The starting design was a 112-residue nanobody, modelled against a bacterial polymerase nucleotidyl transferase domain-containing protein. It sat on a patch of helices and loops, leaning mostly on its CDR2, with support from CDR1 and CDR3. All the structures and binding effects described here came from computation, and however plausible they look, none was measured.

The target sequence: MKPSEALIANRVAIRRIVELHRAGNARIFGSVLRGEDTDASDLDILVDPTPQTTLFDIGAIRHELSKLLGVPVDVLTPNALPDTFRAAILDQAQAI

The starting nanobody: EVQLVESGGGLVQAGGSLRLSCVASGITIEGDAVAWYRQPPGNERDWVATIFLQLTAYADSVKGRFTVSRDNAKNTLYLQMNSLEPEDTATYYCWDEDYDIWGQGTLVTVSS

Co-folded model of the target and the binder:
Amino acid sequence: MKPSEALIANRVAIRRIVELHRAGNARIFGSVLRGEDTDASDLDILVDPTPQTTLFDIGAIRHELSKLLGVPVDVLTPNALPDTFRAAILDQAQAI
Amino acid sequence: EVQLVESGGGLVQAGGSLRLSCVASGITIEGDAVAWYRQPPGNERDWVATIFLQLTAYADSVKGRFTVSRDNAKNTLYLQMNSLEPEDTATYYCWDEDYDIWGQGTLVTVSS
């Protein structure tokens, strides 16, 4: 199953899992956003942390989403984005 | 007033084609997940297809025969249905997932 298909089928569950782990504003970027994903692609998700959000929360989101969706999921915060691409990714990312 | 209005349904012979439209008013569907569902006579409502951004997904029963698309300038969702079969007979509904709003439906009847 391509990540884009898994995303479409599970938008509500994705948002819920992100919120359960003290984060919000779940967005997609990367190849899935561009419609260029394959069965080998990761699902790239951007979330906004709260002051209380820890690395354990981010790890839990990644784990639970990978398990729910059956595809590899990468979960990043704005500060974790590569410096060179941060502004562009933030501008282009689309809410789930 | 916020509403979705389906049109384009009708009677068609097996093997034929129809194009359904769903016009949104009061909301903009461009950034939403919008979908087609169908309810065969006497049966439950079944998912048909979804479009979200540039992404599309289809039920296995319609893959390769149906195409969902969106014209953002017209605020309209489309369903192109080709190679229609009697089993495709149903009332077709559009749904905006983000607003949780359904249209009233358009009847498609496929005769053998």

Residues are numbered sequentially along each chain, with no antibody numbering scheme. In the binder's CDR2, Thr50 and Ala57 rested against the target's helical Ile8, while Leu55 lay across Ser4, Ile8 and Val32. The binder's Phe52 touched the target's Arg11 and Ile96, and its Leu53 reached Gln94 in a target loop. Arg11 also met the binder's Ala33 in CDR1 and formed salt bridges with Glu97 and Asp98 in CDR3. Each variant was built on the best design so far, called the working design, and compared with it.

The first variant combined A33Q and A57L, and predicted binding went up. In CDR1, Gln33 kept the contact with the target's Arg11, added packing against Ile8 and hydrogen bonded to the Ile8 backbone. In CDR2, Leu57 stayed on Ile8 and extended to the target's Glu5. The binder's Glu97 lost its salt bridge, but the longer side chains apparently made up for it by covering more of the helix. The gain could not be assigned to either mutation alone, and both entered the working design.

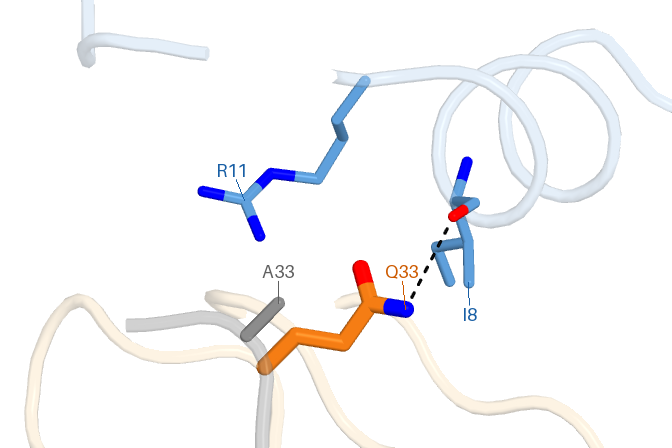
A33Q beside the target's Ile8 and Arg11, with the old side chain in gray, the new one in orange and target residues in blue. Each close-up shows one of several predicted models, with close polar atoms joined by dashes; the text goes by what most predictions agree on, which may be fewer bonds.

Our calculations indicated that F52S with D98P strongly disfavored complex formation. The binder's Phe52 had been lying against the target's Ile8, Arg11 and Ile96, and Asp98 had been paired with Arg11. The variant could not be placed reliably on the target. Serine gives up a broad hydrophobic ring, while proline removes a charge and constrains the backbone, so either could have been responsible. Neither was kept.

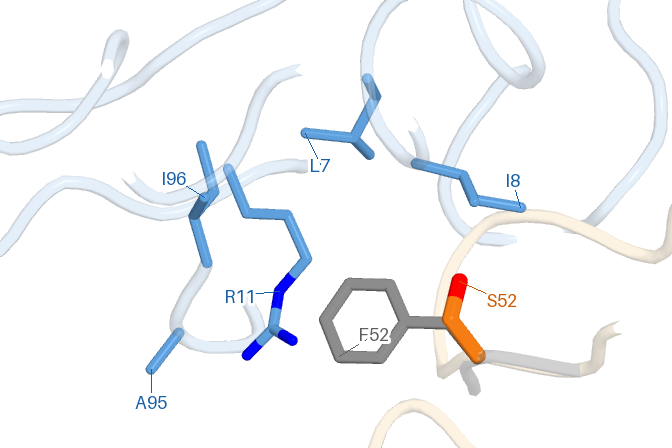
F52S near the target's Leu7, Ile8, Arg11, Ala95 and Ile96, with the variant overlaid on the earlier design's pose.

When L55T was applied in CDR2, the modelled grip on the target was about unchanged. The smaller, more polar threonine still touched the target's Ser4 and Ile8 but no longer reached Val32. Meanwhile, the binder's Phe52 picked up Leu7 and its Gln54 picked up Arg34, which may have offset the loss. With no clear gain, the working design kept Leu55.

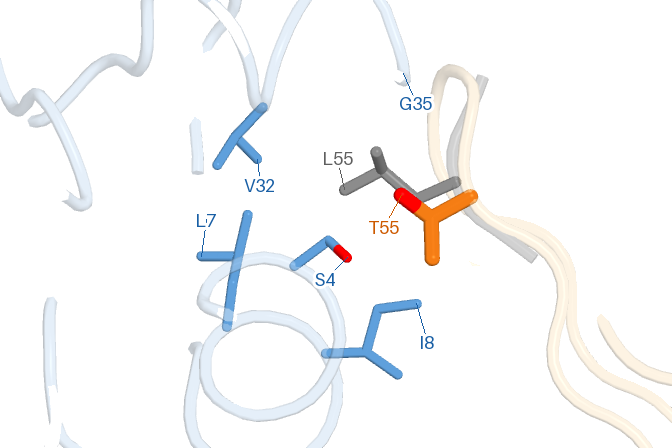
L55T among the target's Ser4, Leu7, Ile8, Val32 and Gly35.

Once L53F was in the sequence, predicted affinity was far lower. This CDR2 leucine had nestled against Ile28 and Gln94, both in target loops, and with phenylalanine no dependable binding pose emerged. A rigid, wholly nonpolar ring may have fitted poorly there, though no new contacts were available to show why. The mutation was dropped.

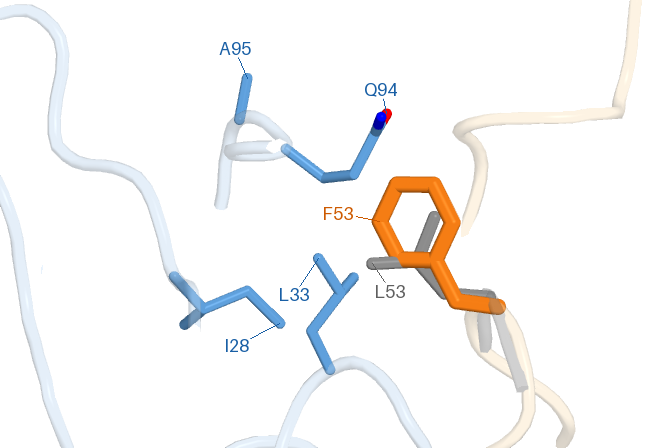
L53F with the target's Ile28, Leu33, Gln94 and Ala95.

The variant carrying L57Y and D98Q was predicted to bind far less tightly than the working design. It swapped the leucine on the target's Glu5 and Ile8 for a bulkier aromatic, and replaced the acidic partner of Arg11 with a neutral amide. Its position on the target was uncertain. Glutamine can hydrogen bond but cannot form a salt bridge, which made it a suspect, although the tyrosine could also have contributed. Both were discarded.

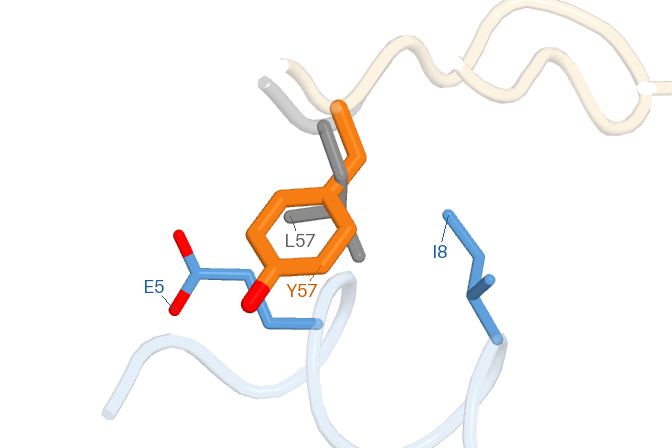
L57Y next to the target's Glu5 and Ile8.

With G31N and Q33A in CDR1, the binder underperformed the working design in the predictions. Gly31 had only grazed the target's Arg11, and Asn31 merely brushed Gln94. Returning to Ala33 kept the packing on Arg11 but gave up Ile8, including the backbone hydrogen bond. The binder's Glu97 regained its salt bridge, yet that was not enough. This was consistent with a useful role for Gln33, though the change at 31 clouded the comparison. Gly31 and Gln33 stayed.

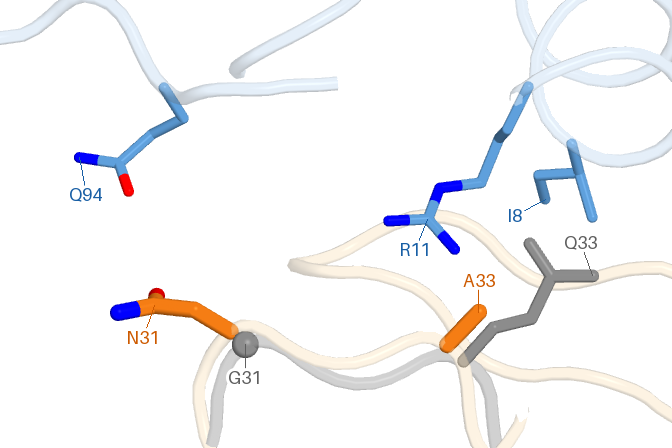
Q33A and G31N with the target's Ile8, Arg11 and Gln94.

Next came D98S, and computed binding went down sharply. The CDR3 aspartate had formed a salt bridge with the target's Arg11, whereas the short, uncharged serine left the complex without a trustworthy pose. Because this mutation stood alone, it was direct evidence that the position mattered. Proline, glutamine and serine had all removed the negative charge, so the loss of that pairing offered a common explanation. Asp98 was retained.

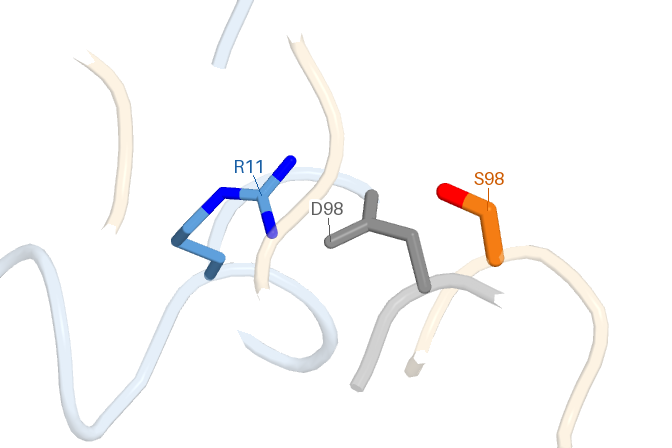
D98S and the target's Arg11.

The calculations suggested that F52Y disfavored complex formation. Tyrosine kept the contacts with the target's Ile8 and Arg11, added Leu7 and hydrogen bonded to the backbone of Ala95, but it lost Ile96. Burying a hydroxyl means stripping away its water, and the new bond may not have repaid that cost and the lost hydrophobic packing. Phe52 remained.

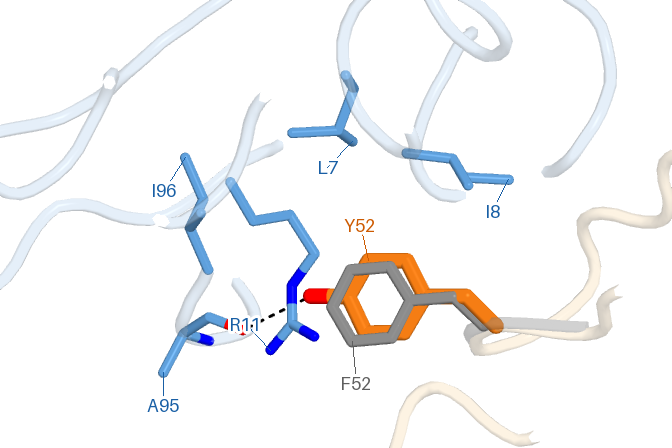
F52Y among the target's Leu7, Ile8, Arg11, Ala95 and Ile96.

When Q33I was applied, modelled binding weakened greatly. Gln33 had lain along the target's Ile8 and Arg11 while hydrogen bonding to the Ile8 backbone, and the isoleucine variant found no convincing placement. Isoleucine's side chain cannot make that bond. Neither can alanine's, however, and alanine had still allowed a pose, so branched bulk near the backbone was probably an additional problem. The working design kept Gln33.

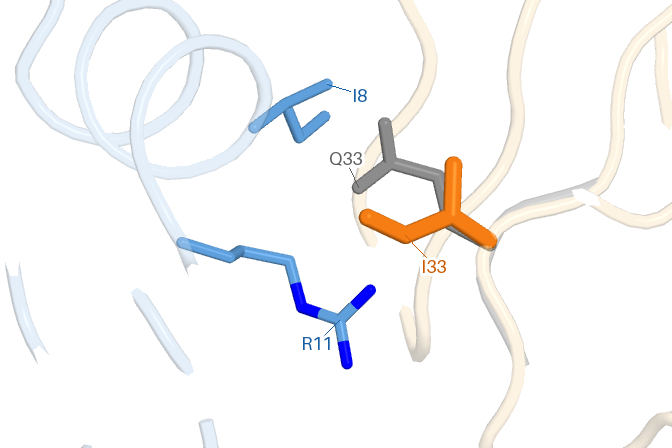
Q33I near the target's Ile8 and Arg11, with the variant overlaid on the earlier design's pose.

Once L53W was in the sequence, predicted affinity was higher. Tryptophan gave up leucine's contact with the target's Ile28, stayed against Gln94 and gained a hydrogen bond to the backbone of Ala95. Unlike phenylalanine, it has a ring NH that can donate to a backbone carbonyl. That could explain why two aromatics fared so differently beside this loop. Trp53 joined the working design.

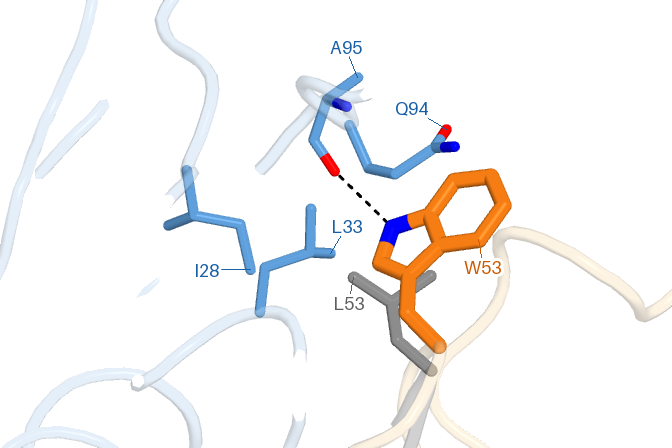
L53W with the target's Ile28, Leu33, Gln94 and Ala95.

The variant with L55H and L57I was expected to bind less tightly than the working design. His55 still touched the target's Ser4 and Val32 and hydrogen bonded to the Val32 backbone, but it lost Ile8. Ile57 held on to Ile8 and lost Glu5. The binder's Gln54 also gained a hydrogen bond to the backbone of the target's Leu33. The new polar contacts seemingly could not replace the packing along the helix, though the two mutations' shares were unclear. Neither was carried forward.

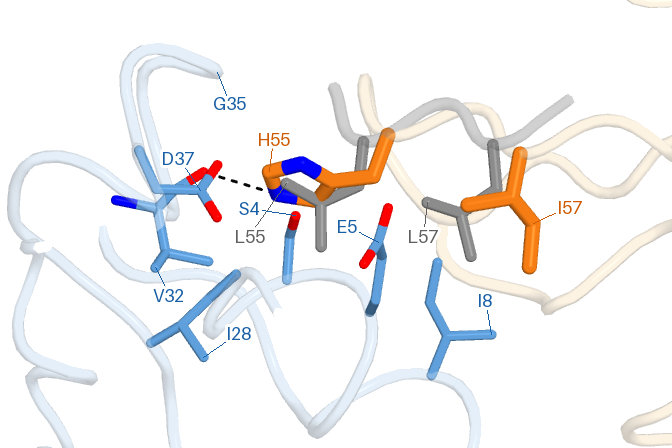
L55H and L57I with the target's Ser4, Glu5, Ile8, Ile28, Val32, Gly35 and Asp37.

With G31D in place, the binder fell far behind the working design in predicted binding. Gly31 had made only glancing contact with the target's Arg11, and aspartate made no lasting contact at all, so the contacts did not explain the drop. CDR1 may have needed glycine's backbone freedom, which would also fit the earlier result with asparagine. Gly31 was kept.

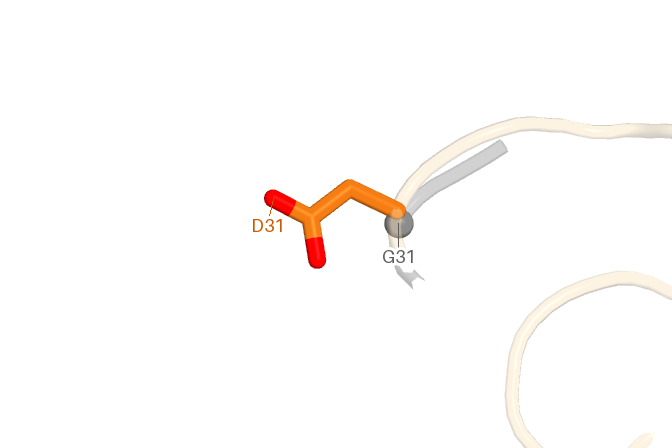
G31D, with no target residue close enough to be drawn.

For L55I, predicted binding went up by a large margin. Isoleucine touched the same target residues as leucine, namely Ser4, Ile8 and Val32, while the binder's Trp53 gained packing against Leu33. That modest change hardly accounted for the size of the effect. Branching nearer the backbone may have given a snugger fit or steadied CDR2. Threonine branches there too but had brought no gain, which suggested that nonpolar bulk reaching Val32 also mattered. Ile55 entered the working design.

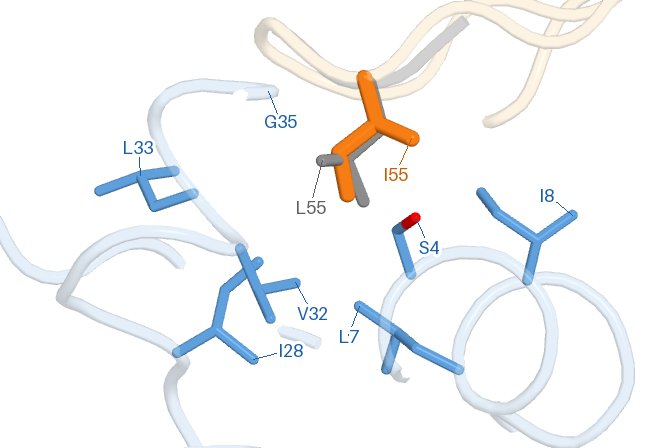
L55I among the target's Ser4, Leu7, Ile8, Ile28, Val32, Leu33 and Gly35.

Our calculations indicated that L57F worked against complex formation. Phenylalanine kept leucine's contacts with the target's Glu5 and Ile8 and added Ser4, so lost contacts were not the cause. A flat ring may simply have matched this helical surface less well than leucine did. Leu57 stayed.

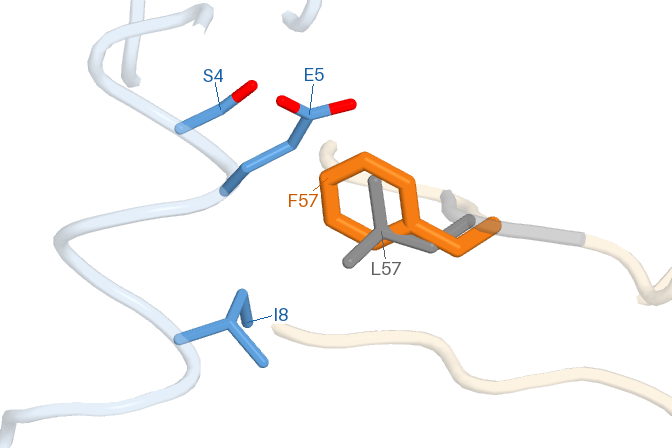
L57F against the target's Ser4, Glu5 and Ile8.

When F52Y and W53Y were applied together, the computed interaction weakened. Tyr52 kept the target's Leu7, Ile8 and Arg11 and hydrogen bonded to Arg11 and the Ala95 backbone, but again lost Ile96. Tyr53 reproduced tryptophan's packing on Leu33 and Gln94, along with its bond to Ala95. Since F52Y had already been unfavorable alone, it may have caused this drop, leaving the effect of Tyr53 unresolved. Both were set aside.

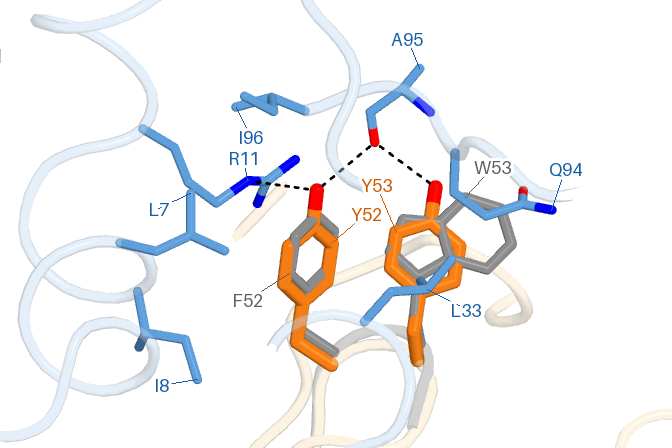
F52Y and W53Y with the target's Leu7, Ile8, Arg11, Leu33, Gln94, Ala95 and Ile96.

Once F52W was in the sequence, predicted affinity was much lower. The larger ring kept phenylalanine's contacts with the target's Leu7, Ile8, Arg11 and Ile96, and reached Ile28 as well. However, the binder's neighboring Trp53 lost its hydrogen bond to the Ala95 backbone. The extra bulk probably nudged that neighbor out of position, so Phe52 was retained.

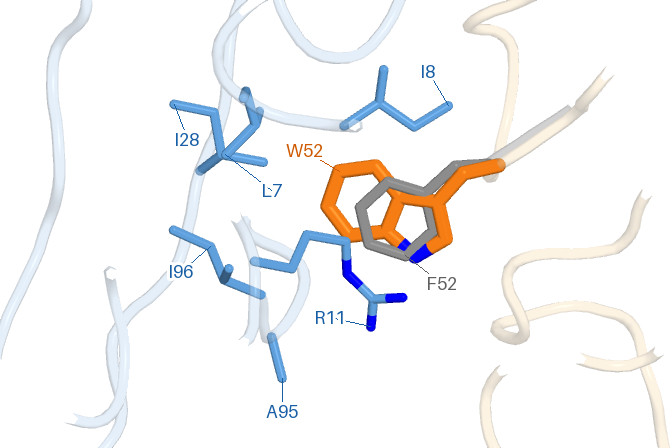
F52W among the target's Leu7, Ile8, Arg11, Ile28, Ala95 and Ile96.

The best design overall carried A33Q, L53W, L55I and A57L. It was predicted to bind far better than the starting nanobody, and its interface was modelled with confidence.

The final sequence: EVQLVESGGGLVQAGGSLRLSCVASGITIEGDQVAWYRQPPGNERDWVATIFWQITLYADSVKGRFTVSRDNAKNTLYLQMNSLEPEDTATYYCWDEDYDIWGQGTLVTVSS

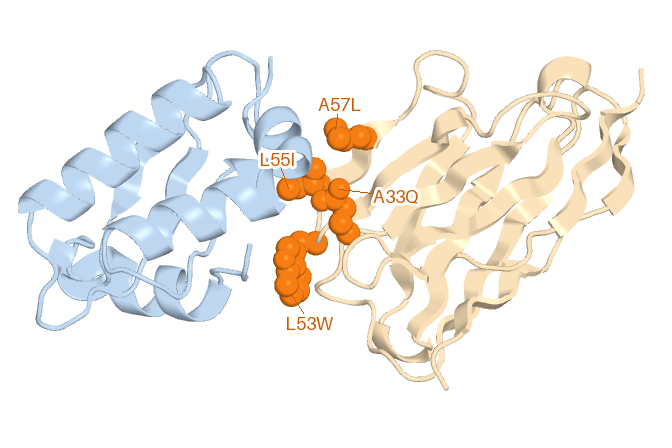
The whole final complex, with the target in pale blue, the binder in pale orange and the side chains that differ from the start as orange spheres.

For this target, the predictions favored well-fitted hydrophobic side chains around Ile8. On the binder, that meant phenylalanine at 52 against Leu7, Ile8, Arg11 and Ile96, isoleucine at 55 across Ser4, Ile8 and Val32, and leucine at 57 over Glu5 and Ile8. Tryptophan at 53 covered Leu33 and Gln94 and hydrogen bonded to the Ala95 backbone, with Gln54 resting on Arg34 nearby. The target's Arg11 was best served by a negative charge at 98 and by glutamine at 33, which in the final model hydrogen bonded to both Arg11 and the Ile8 backbone.

The same predictions argued against removing the charge of Asp98, replacing Gly31, enlarging Phe52, or placing isoleucine at 33, phenylalanine at 53 or an aromatic at 57. Extra contacts and hydrogen bonds were no guarantee of better predicted binding, especially when they came at the cost of existing packing or a neighbor's hold on the target.